Interviewer: What surface does the binder cover?

Designer: A mostly helical patch and its adjoining loops on the heme-degrading monooxygenase HmoA from Actinomycetes. The binder is a nanobody, and every structure and outcome here comes from computation, not experiment.

Interviewer: The target sequence is: MALEIALIDVVAGQEEAFEAAYREARRQLTAAGALSIRMTRGIETPTRFVLLVEWDSVETHEAFRAGEGFPIWRGLIGPHFANAPHVEHFNDVEG

The starting nanobody is: QVQLVESGGGLVQPGGSLRLSCVDSRSLVSSSFANWYRQAPGKERELVAALAINGRAGYADSVKGRFTISRDNAKNTVYLQMRDLKPEDTAVYYCNLIKEKNYRRSPWGQGTQVTVSS

Predicted complex (target, then binder):
């Protein structure tokens, strides 16, 4: 199991459009095997979002990026990016 | 100045075909995700087709099997081949590029009108 964290800066003024696009796009992640999906919006910086996606493995996330769902995902949300998202994967720390 | 110019729209009968073109004067097609969107009167702009740099394409359910997105890097052009057109495909069609390196989106162009007669 791997947790994907994506830090996404959205073009100022496009936050609500980004949220609407995300609501449409998230089914592409589910269809690709995402175990859980959470999108969060910054309180201090409302143009900043953090996407959290749980995958079976980093390889499952990479398979999504290589598949037909990824162009759709990128085409829906990508117009709203202010810069390249920062994406990393994390393991659980037990306790 | 506008970096993308859409063309190829027009009036067509139901069941007909059109090929839309999107020419990028700044030569970004080979390094970008390419997308086609459409907007019908009174509706939100919607994604219809998307093409990743590796050639993988994705389509909205409403057009899957009828539309094909492609590109010609030598001509800096993205295409949308539309077949079996229906009245509900009537809209202004827009292309857009998202550069992979820095995720910069191209400005929206004027679009090209597709009208499927009834």
């Amino acid at each position: 199991m791997a947790l994907e964290i994506a830090l996404i800066d959205v073009v100022a003024g496009q936050e609500e459009a980004f949220e609407a696009a995300y609501r449409e796009a998230r089914r592409q992640l589910t269809a690709a095997g995402a175990l859980s999906i959470r999108m969060t919006r910054g309180i201090e910086t409302p143009t900043r979002f953090v996407l959290l996606v749980e995958w079976d493995s980093v390889e499952t996330h990479e398979a999504f990026r290589a598949g037909e769902g990824f162009p759709i995902w990128r085409g829906l949300i990508g117009p709203h990016f202010a810069n390249a998202p920062h994406v990393e994967h994390f393991n659980d720390v037990e306790g | 100045q506008v970096q993308l110019v859409e063309s190829g729209g027009g009036l067509v009968q139901p069941g007909g075909s059109l090929r839309l073109s999107c020419v990028d004067s700044r030569s970004l097609v080979s390094s970008s995700f390419a997308n086609w969107y459409r907007q019908a009167p009174g509706k939100e702009r919607e994604l219809v087709a998307a093409l990743a740099i590796n050639g993988r394409a994705g389509y909205a359910d409403s057009v899957k099997g009828r539309f094909t997105i492609s590109r010609d890097n030598a001509k800096n052009t993205v295409y949308l081949q539309m077949r079996d057109l229906k009245p509900e495909d009537t809209a202004v069609y827009y292309c857009n590029l998202i550069k992979e390196k820095n995720y910069r989106r191209s400005p929206w162009g004027q679009g090209t009108q597709v009208t499927v007669s009834s």

Numbering each chain sequentially, without an antibody scheme, how do they meet?

Designer: The binder's framework residues Tyr37 and Leu47 lie against target Gly75. Its CDR1 meets Phe70 and Arg74, CDR2 covers Ala66 to Pro71, and CDR3 reaches from Arg74 to Pro85.

Interviewer: The first trial is A50P+A57F, in CDR2. What happens?

Designer: Predicted binding is reduced, with no reliable pose. Binder Ala50 originally rests on target Pro71, while Ala57 grazes Glu68 and Pro71. Proline may strain the backbone or phenylalanine crowd the site, but their effects are not separated.

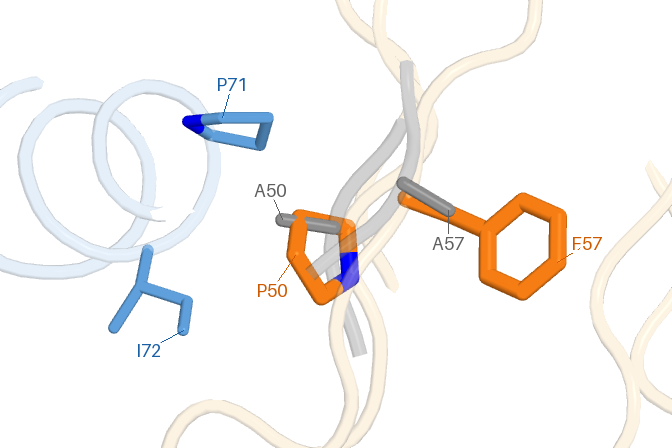
A50P+A57F near target Pro71 and Ile72, with old side chains gray, new ones orange and target residues blue. Here and below, any dashes link polar atoms that lie close in one sampled model; only those that persist from model to model count as bonds in the text.

Interviewer: What about R56I+Y103G, in CDR2 and CDR3?

Designer: Predicted binding is improved, making this the current lead. Ile56 gives up the arginine's hydrogen bond to the target's Ala66 backbone but still packs on Glu68. Gly103 only brushes the Arg74, Phe81 and Ala84 that tyrosine covered, while binder Asn102 gains a backbone-to-backbone hydrogen bond with Ala84. Removing the ring may let the loops approach, though either change could drive the gain.

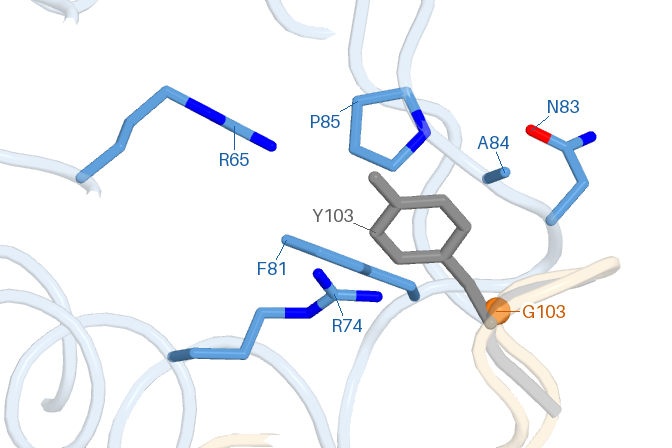
Y103G beside target Arg74, Phe81 and Ala84.

Interviewer: And F33L, in CDR1?

Designer: That reduces predicted binding. Phenylalanine packs on target Phe70 and Arg74, leucine on Pro71 and Arg74. Leucine probably loses the benefit of a flat ring against the arginine while offering its charge nothing in return.

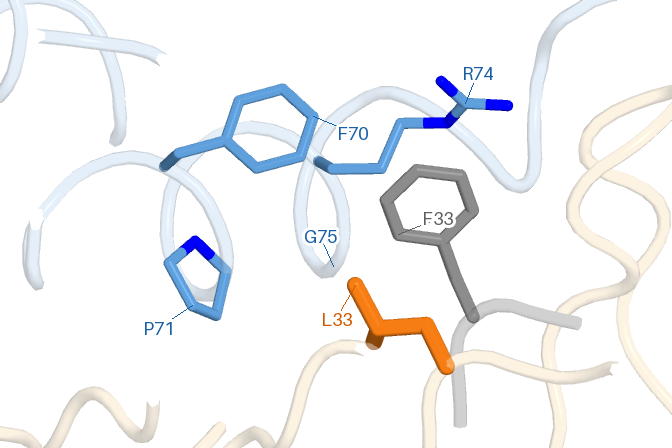
F33L near target Phe70, Pro71 and Arg74.

Interviewer: How does I98F+R105S, in CDR3, fare?

Designer: It improves predicted binding and becomes the current lead. Isoleucine lay on target Gly78 and Pro79, whereas Phe98 reaches Arg74, Gly78 and Phe81. Ser105 stays against Pro79 without the arginine's hydrogen bond to its backbone, and Asn102's bond to Ala84 disappears. The broader aromatic surface may outweigh those losses, but neither change is tested alone.

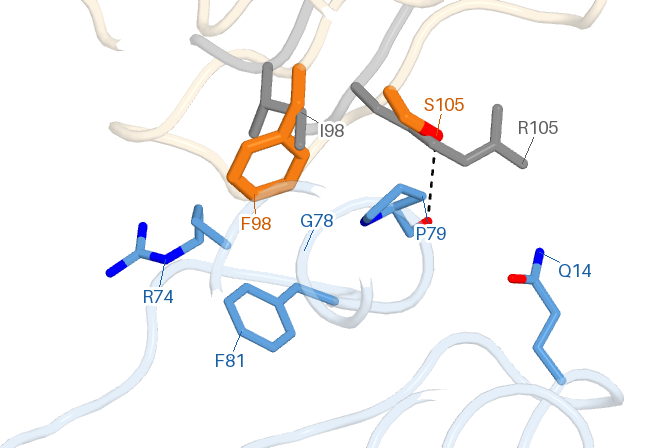
I98F+R105S near target Arg74, Gly78, Pro79 and Phe81.

Interviewer: What does A50W+A57I do?

Designer: Predicted binding is sharply reduced, and no dependable pose emerges. Both alanines face target Pro71, so I suspect there is too little room for the added bulk.

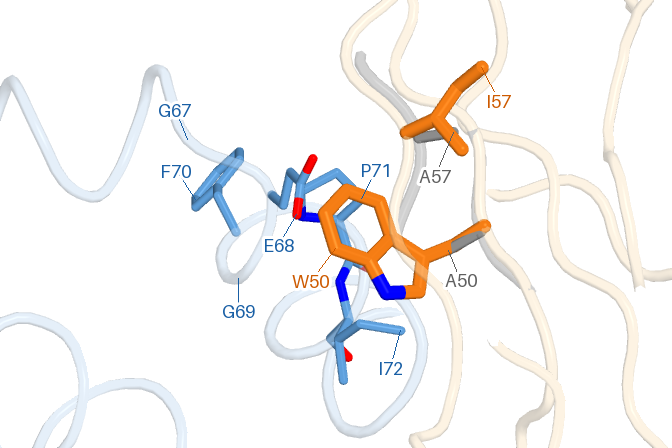
A50W+A57I laid onto the earlier design's pose, near target Glu68, Pro71 and Ile72.

Interviewer: What about G103P?

Designer: Predicted binding is improved, and the proline is carried forward. Where glycine skimmed the target loop, Pro103 packs on Phe81, Asn83 and Ala84. Its compact ring plausibly adds contact and stiffens CDR3 without needing much space.

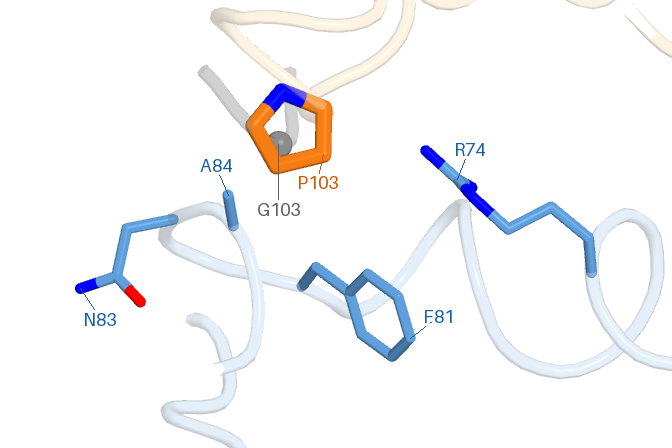
G103P beside target Phe81, Asn83 and Ala84.

Interviewer: And P103K?

Designer: Here predicted binding is reduced. Lysine trades the proline's contacts for target Ala82, although binder Glu100 gains a salt bridge with Arg74. A long, flexible side chain seems a poorer match for this loop.

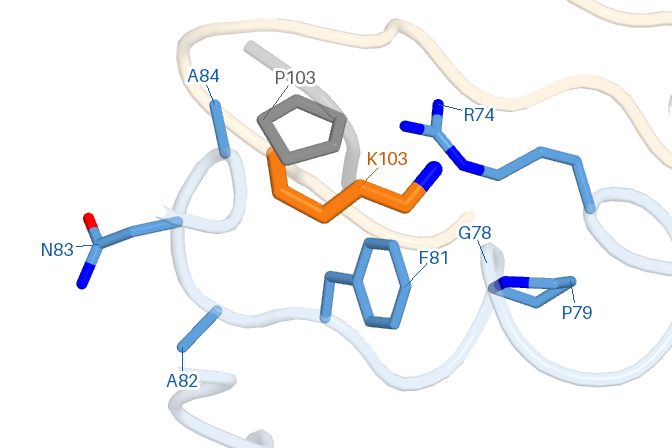
P103K near target Phe81, Ala82, Asn83 and Ala84.

Interviewer: What comes of A57W+P103Y?

Designer: A large reduction in predicted binding, with a shifted pose. Trp57 finds no stable contact. Tyr103 hydrogen-bonds to target Arg65, bonds through its backbone to Arg74, and packs on residues including Phe70 and Phe81. Meanwhile, binder Phe33 moves from Arg74 to Pro71, and framework Asp61 loses its salt bridge with target Arg27. The new contacts apparently cannot repay the rearrangement.

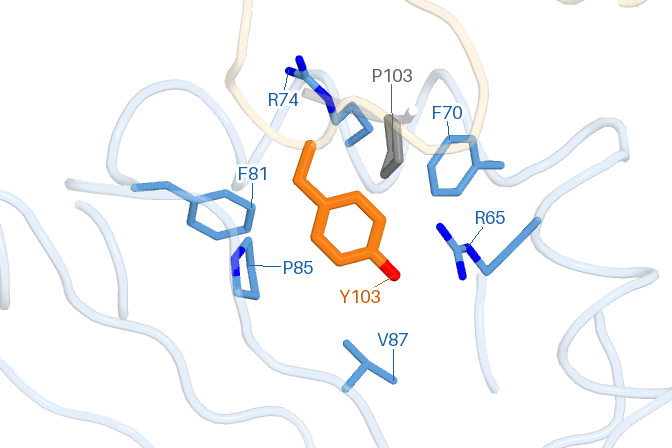
P103Y with the old binder laid onto the new pose, near target Arg65, Phe70, Arg74 and Phe81.

Interviewer: And A57G+F98R?

Designer: Predicted binding is again greatly reduced. The contacts hardly explain it: Gly57 grazes the same residues as alanine, Arg98 touches target Pro79 as Phe98 does in this lead's model, and binder Glu100 gains a salt bridge with Arg65. A positive charge near target Arg74 or a looser CDR2 could be responsible.

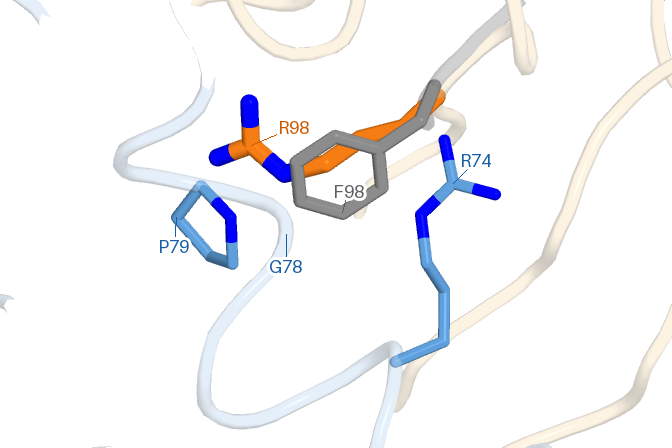
F98R near target Arg74, Gly78 and Pro79.

Interviewer: What does P103Y do alone?

Designer: It reduces predicted binding, although tyrosine packs on target Arg74, Phe81, Ala84 and Pro85. Compact residues seem to suit this position better. The loss is smaller than with A57W+P103Y, suggesting that the tryptophan carries its own cost.

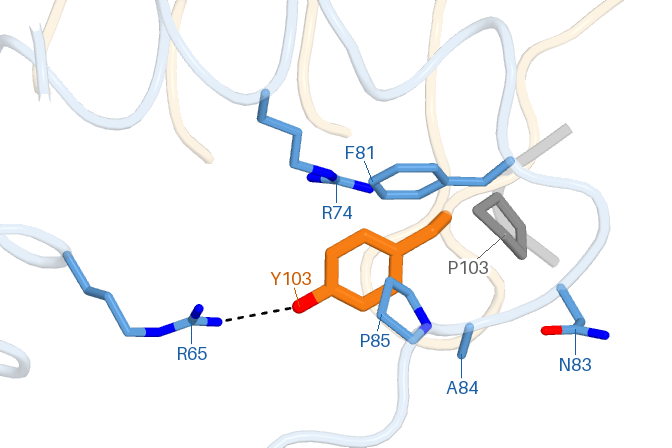
P103Y beside target Arg74, Phe81, Ala84 and Pro85.

Interviewer: How about F33D?

Designer: Predicted binding is improved, giving a new lead. Asp33 replaces packing on target Phe70 and Arg74 with a salt bridge to Arg74. Binder Glu100 also pairs with Arg65 and Arg74, while Pro103 slips off Ala84. Matching the arginine's charge appears worth more than covering it with a ring.

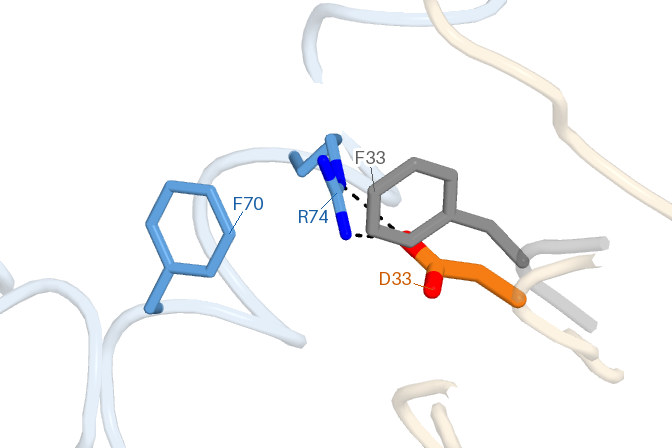
F33D near target Phe70 and Arg74.

Interviewer: And P103G, in this setting?

Designer: This improves predicted binding, so glycine returns to the current lead. Proline's packing on target Phe81 and Asn83 gives way to light contact, and binder Arg104 leaves target Val11, but Asn102 regains its backbone bond with Ala84. With Asp33 present, flexibility may help CDR3 settle. The better residue at 103 seems to depend on the rest of the binder.

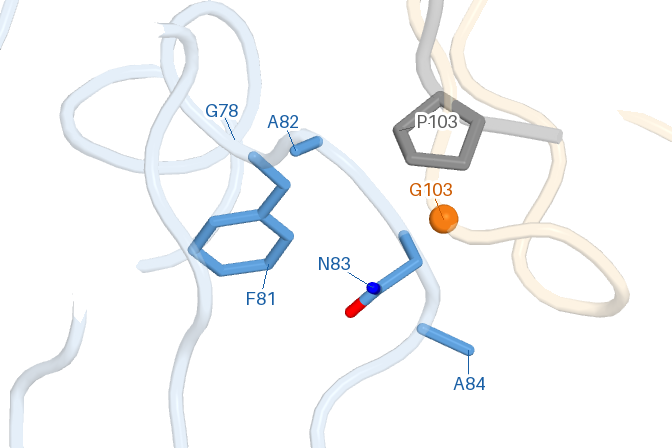
P103G beside target Phe81, Asn83 and Ala84.

Interviewer: What follows from G58D+N102S, in CDR2 and CDR3?

Designer: Predicted binding is strongly reduced. Ser102 keeps the backbone bond to target Ala84. Asp58 packs on Pro71 and Ile72, which glycine merely grazed, and hydrogen-bonds to the Gly69 backbone, while binder Asn54 bonds to Ala66. However, the binder's Asp61 loses Arg27 and its Glu100 loses Arg74. A side chain at 58 may displace the binder, though the pair leaves that uncertain.

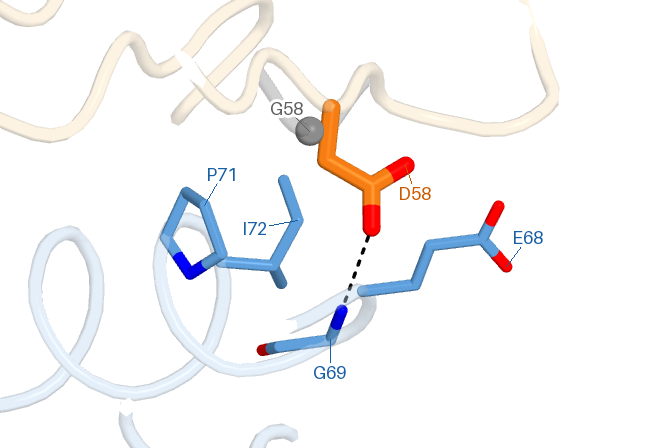
G58D near target Gly69, Pro71 and Ile72.

Interviewer: What about E100Q, in CDR3?

Designer: Predicted binding is essentially unchanged, so the current lead stays. Glutamine loses the salt bridges to target Arg65 and Arg74 and only brushes them. Those bridges may contribute little overall, perhaps because Asp33 already pairs with Arg74.

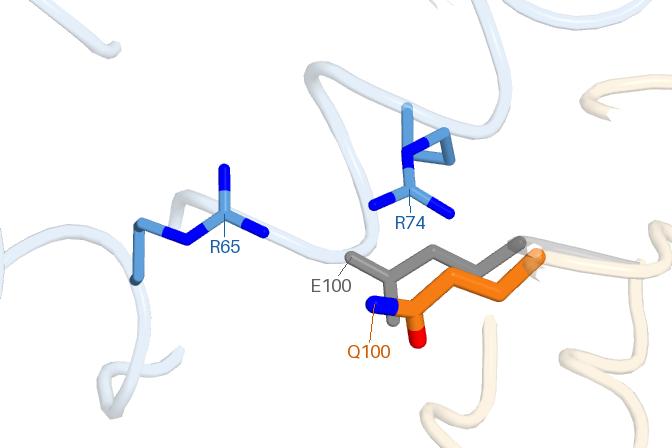
E100Q near target Arg65 and Arg74.

Interviewer: And Y59H, in CDR2?

Designer: It leaves predicted binding about the same and is not kept. Either ring makes only glancing contact with target Ile72, suggesting a peripheral position.

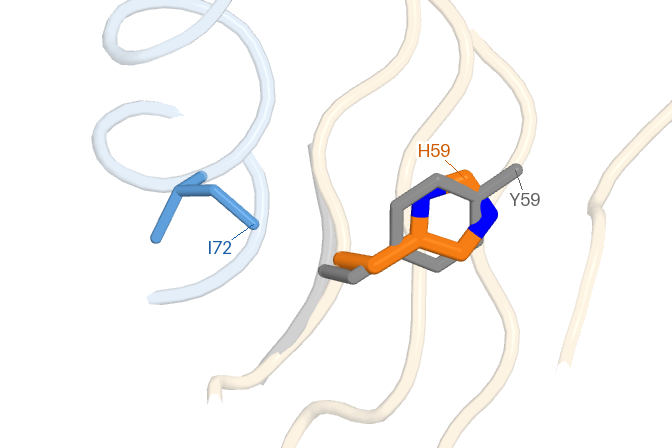
Y59H near target Ile72.

Interviewer: How does D33Y+A57R turn out?

Designer: Predicted binding is reduced by a wide margin. Tyr33 packs on target Phe70 and Arg74 in place of the salt bridge, and Arg57 hardly engages the target. Binder Ile56 gains Pro71, but Phe98 leaves Phe81 and Glu100 leaves Arg74. Losing the charge pair probably matters, though Arg57 may share the cost.

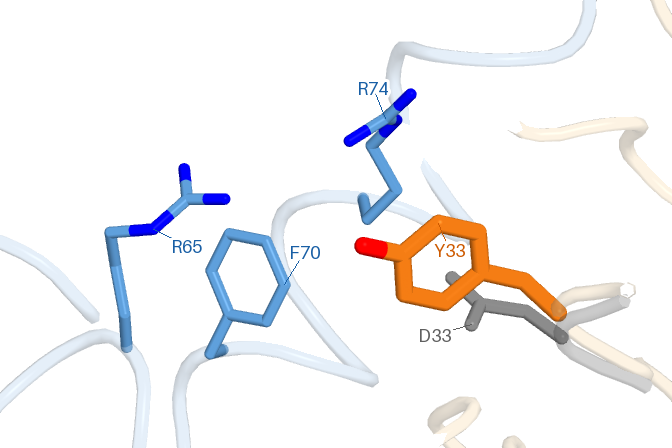
D33Y near target Arg65, Phe70 and Arg74.

Interviewer: What about N102T?

Designer: Predicted binding is about unchanged, and asparagine stays. Threonine preserves the bond with target Ala84, as one might expect when it joins backbone to backbone.

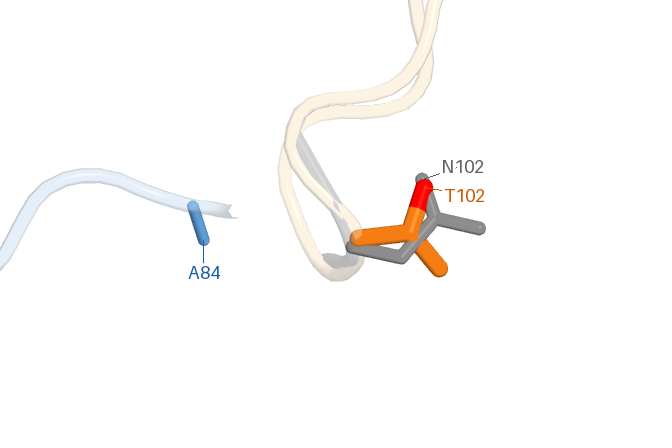
N102T beside target Ala84.

Interviewer: And G58S+N96S, in CDR2 and CDR3?

Designer: The reduction in predicted binding is large, and the pose cannot be placed reliably. In the current lead, Gly58 skims target Glu68, Pro71 and Ile72, and Asn96 skims Pro79. Position 58 may need glycine's small size or backbone freedom, but N96S could also contribute.

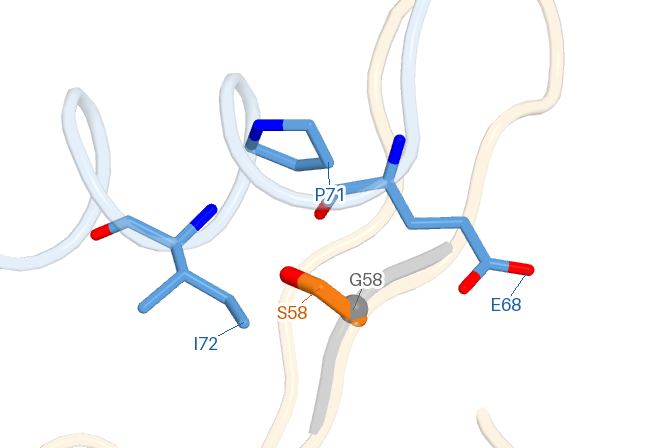
G58S laid onto the earlier design's pose, near target Glu68, Pro71 and Ile72.

Interviewer: What does A57S do?

Designer: Predicted binding is effectively unchanged, so alanine remains. Serine grazes target Glu68 and Pro71 just as alanine does, and its similar size probably explains the tolerance.

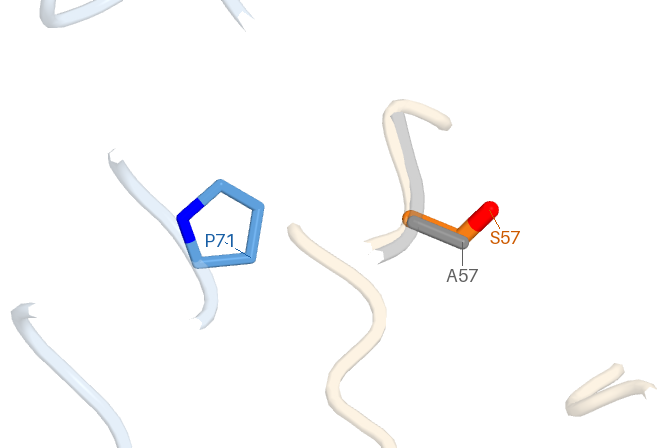
A57S near target Pro71.

Interviewer: Which design is best overall?

Designer: The lead reached with P103G, which differs from the start by F33D+R56I+I98F+Y103G+R105S. Its predicted binding is greatly improved, and its interface is modelled with confidence.

Its sequence is: QVQLVESGGGLVQPGGSLRLSCVDSRSLVSSSDANWYRQAPGKERELVAALAINGIAGYADSVKGRFTISRDNAKNTVYLQMRDLKPEDTAVYYCNLFKEKNGRSSPWGQGTQVTVSS

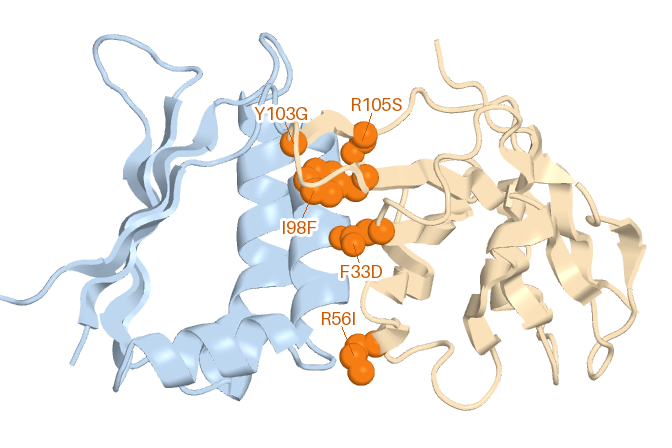
The final complex, with the target pale blue, the binder pale orange and side chains that differ from the start as orange spheres.

Interviewer: So what does this target want from a binder?

Designer: The predictions favor aspartate at binder position 33, facing target Arg74, and a compact residue at 103, with glycine preferred once Asp33 is present. Asn102's backbone then meets Ala84, and threonine serves equally well. The charge on Glu100 appears dispensable.

The favored design also has nonpolar Phe98 against Arg74, Gly78 and Phe81, Ile56 against Gly67 and Glu68, and Ser105 bonded to the Gly78 backbone, though each arrives in a paired change. Its framework keeps Tyr37 and Leu47 on the helix around Gly75, and Asp61 paired with Arg27.

The predictions argue against leucine at 33 and lysine or tyrosine at 103. More tentatively, since the evidence comes from paired changes, they favor avoiding arginine at 98 and keeping the face toward Pro71 small: alanine at 50, alanine or serine at 57, and glycine at 58.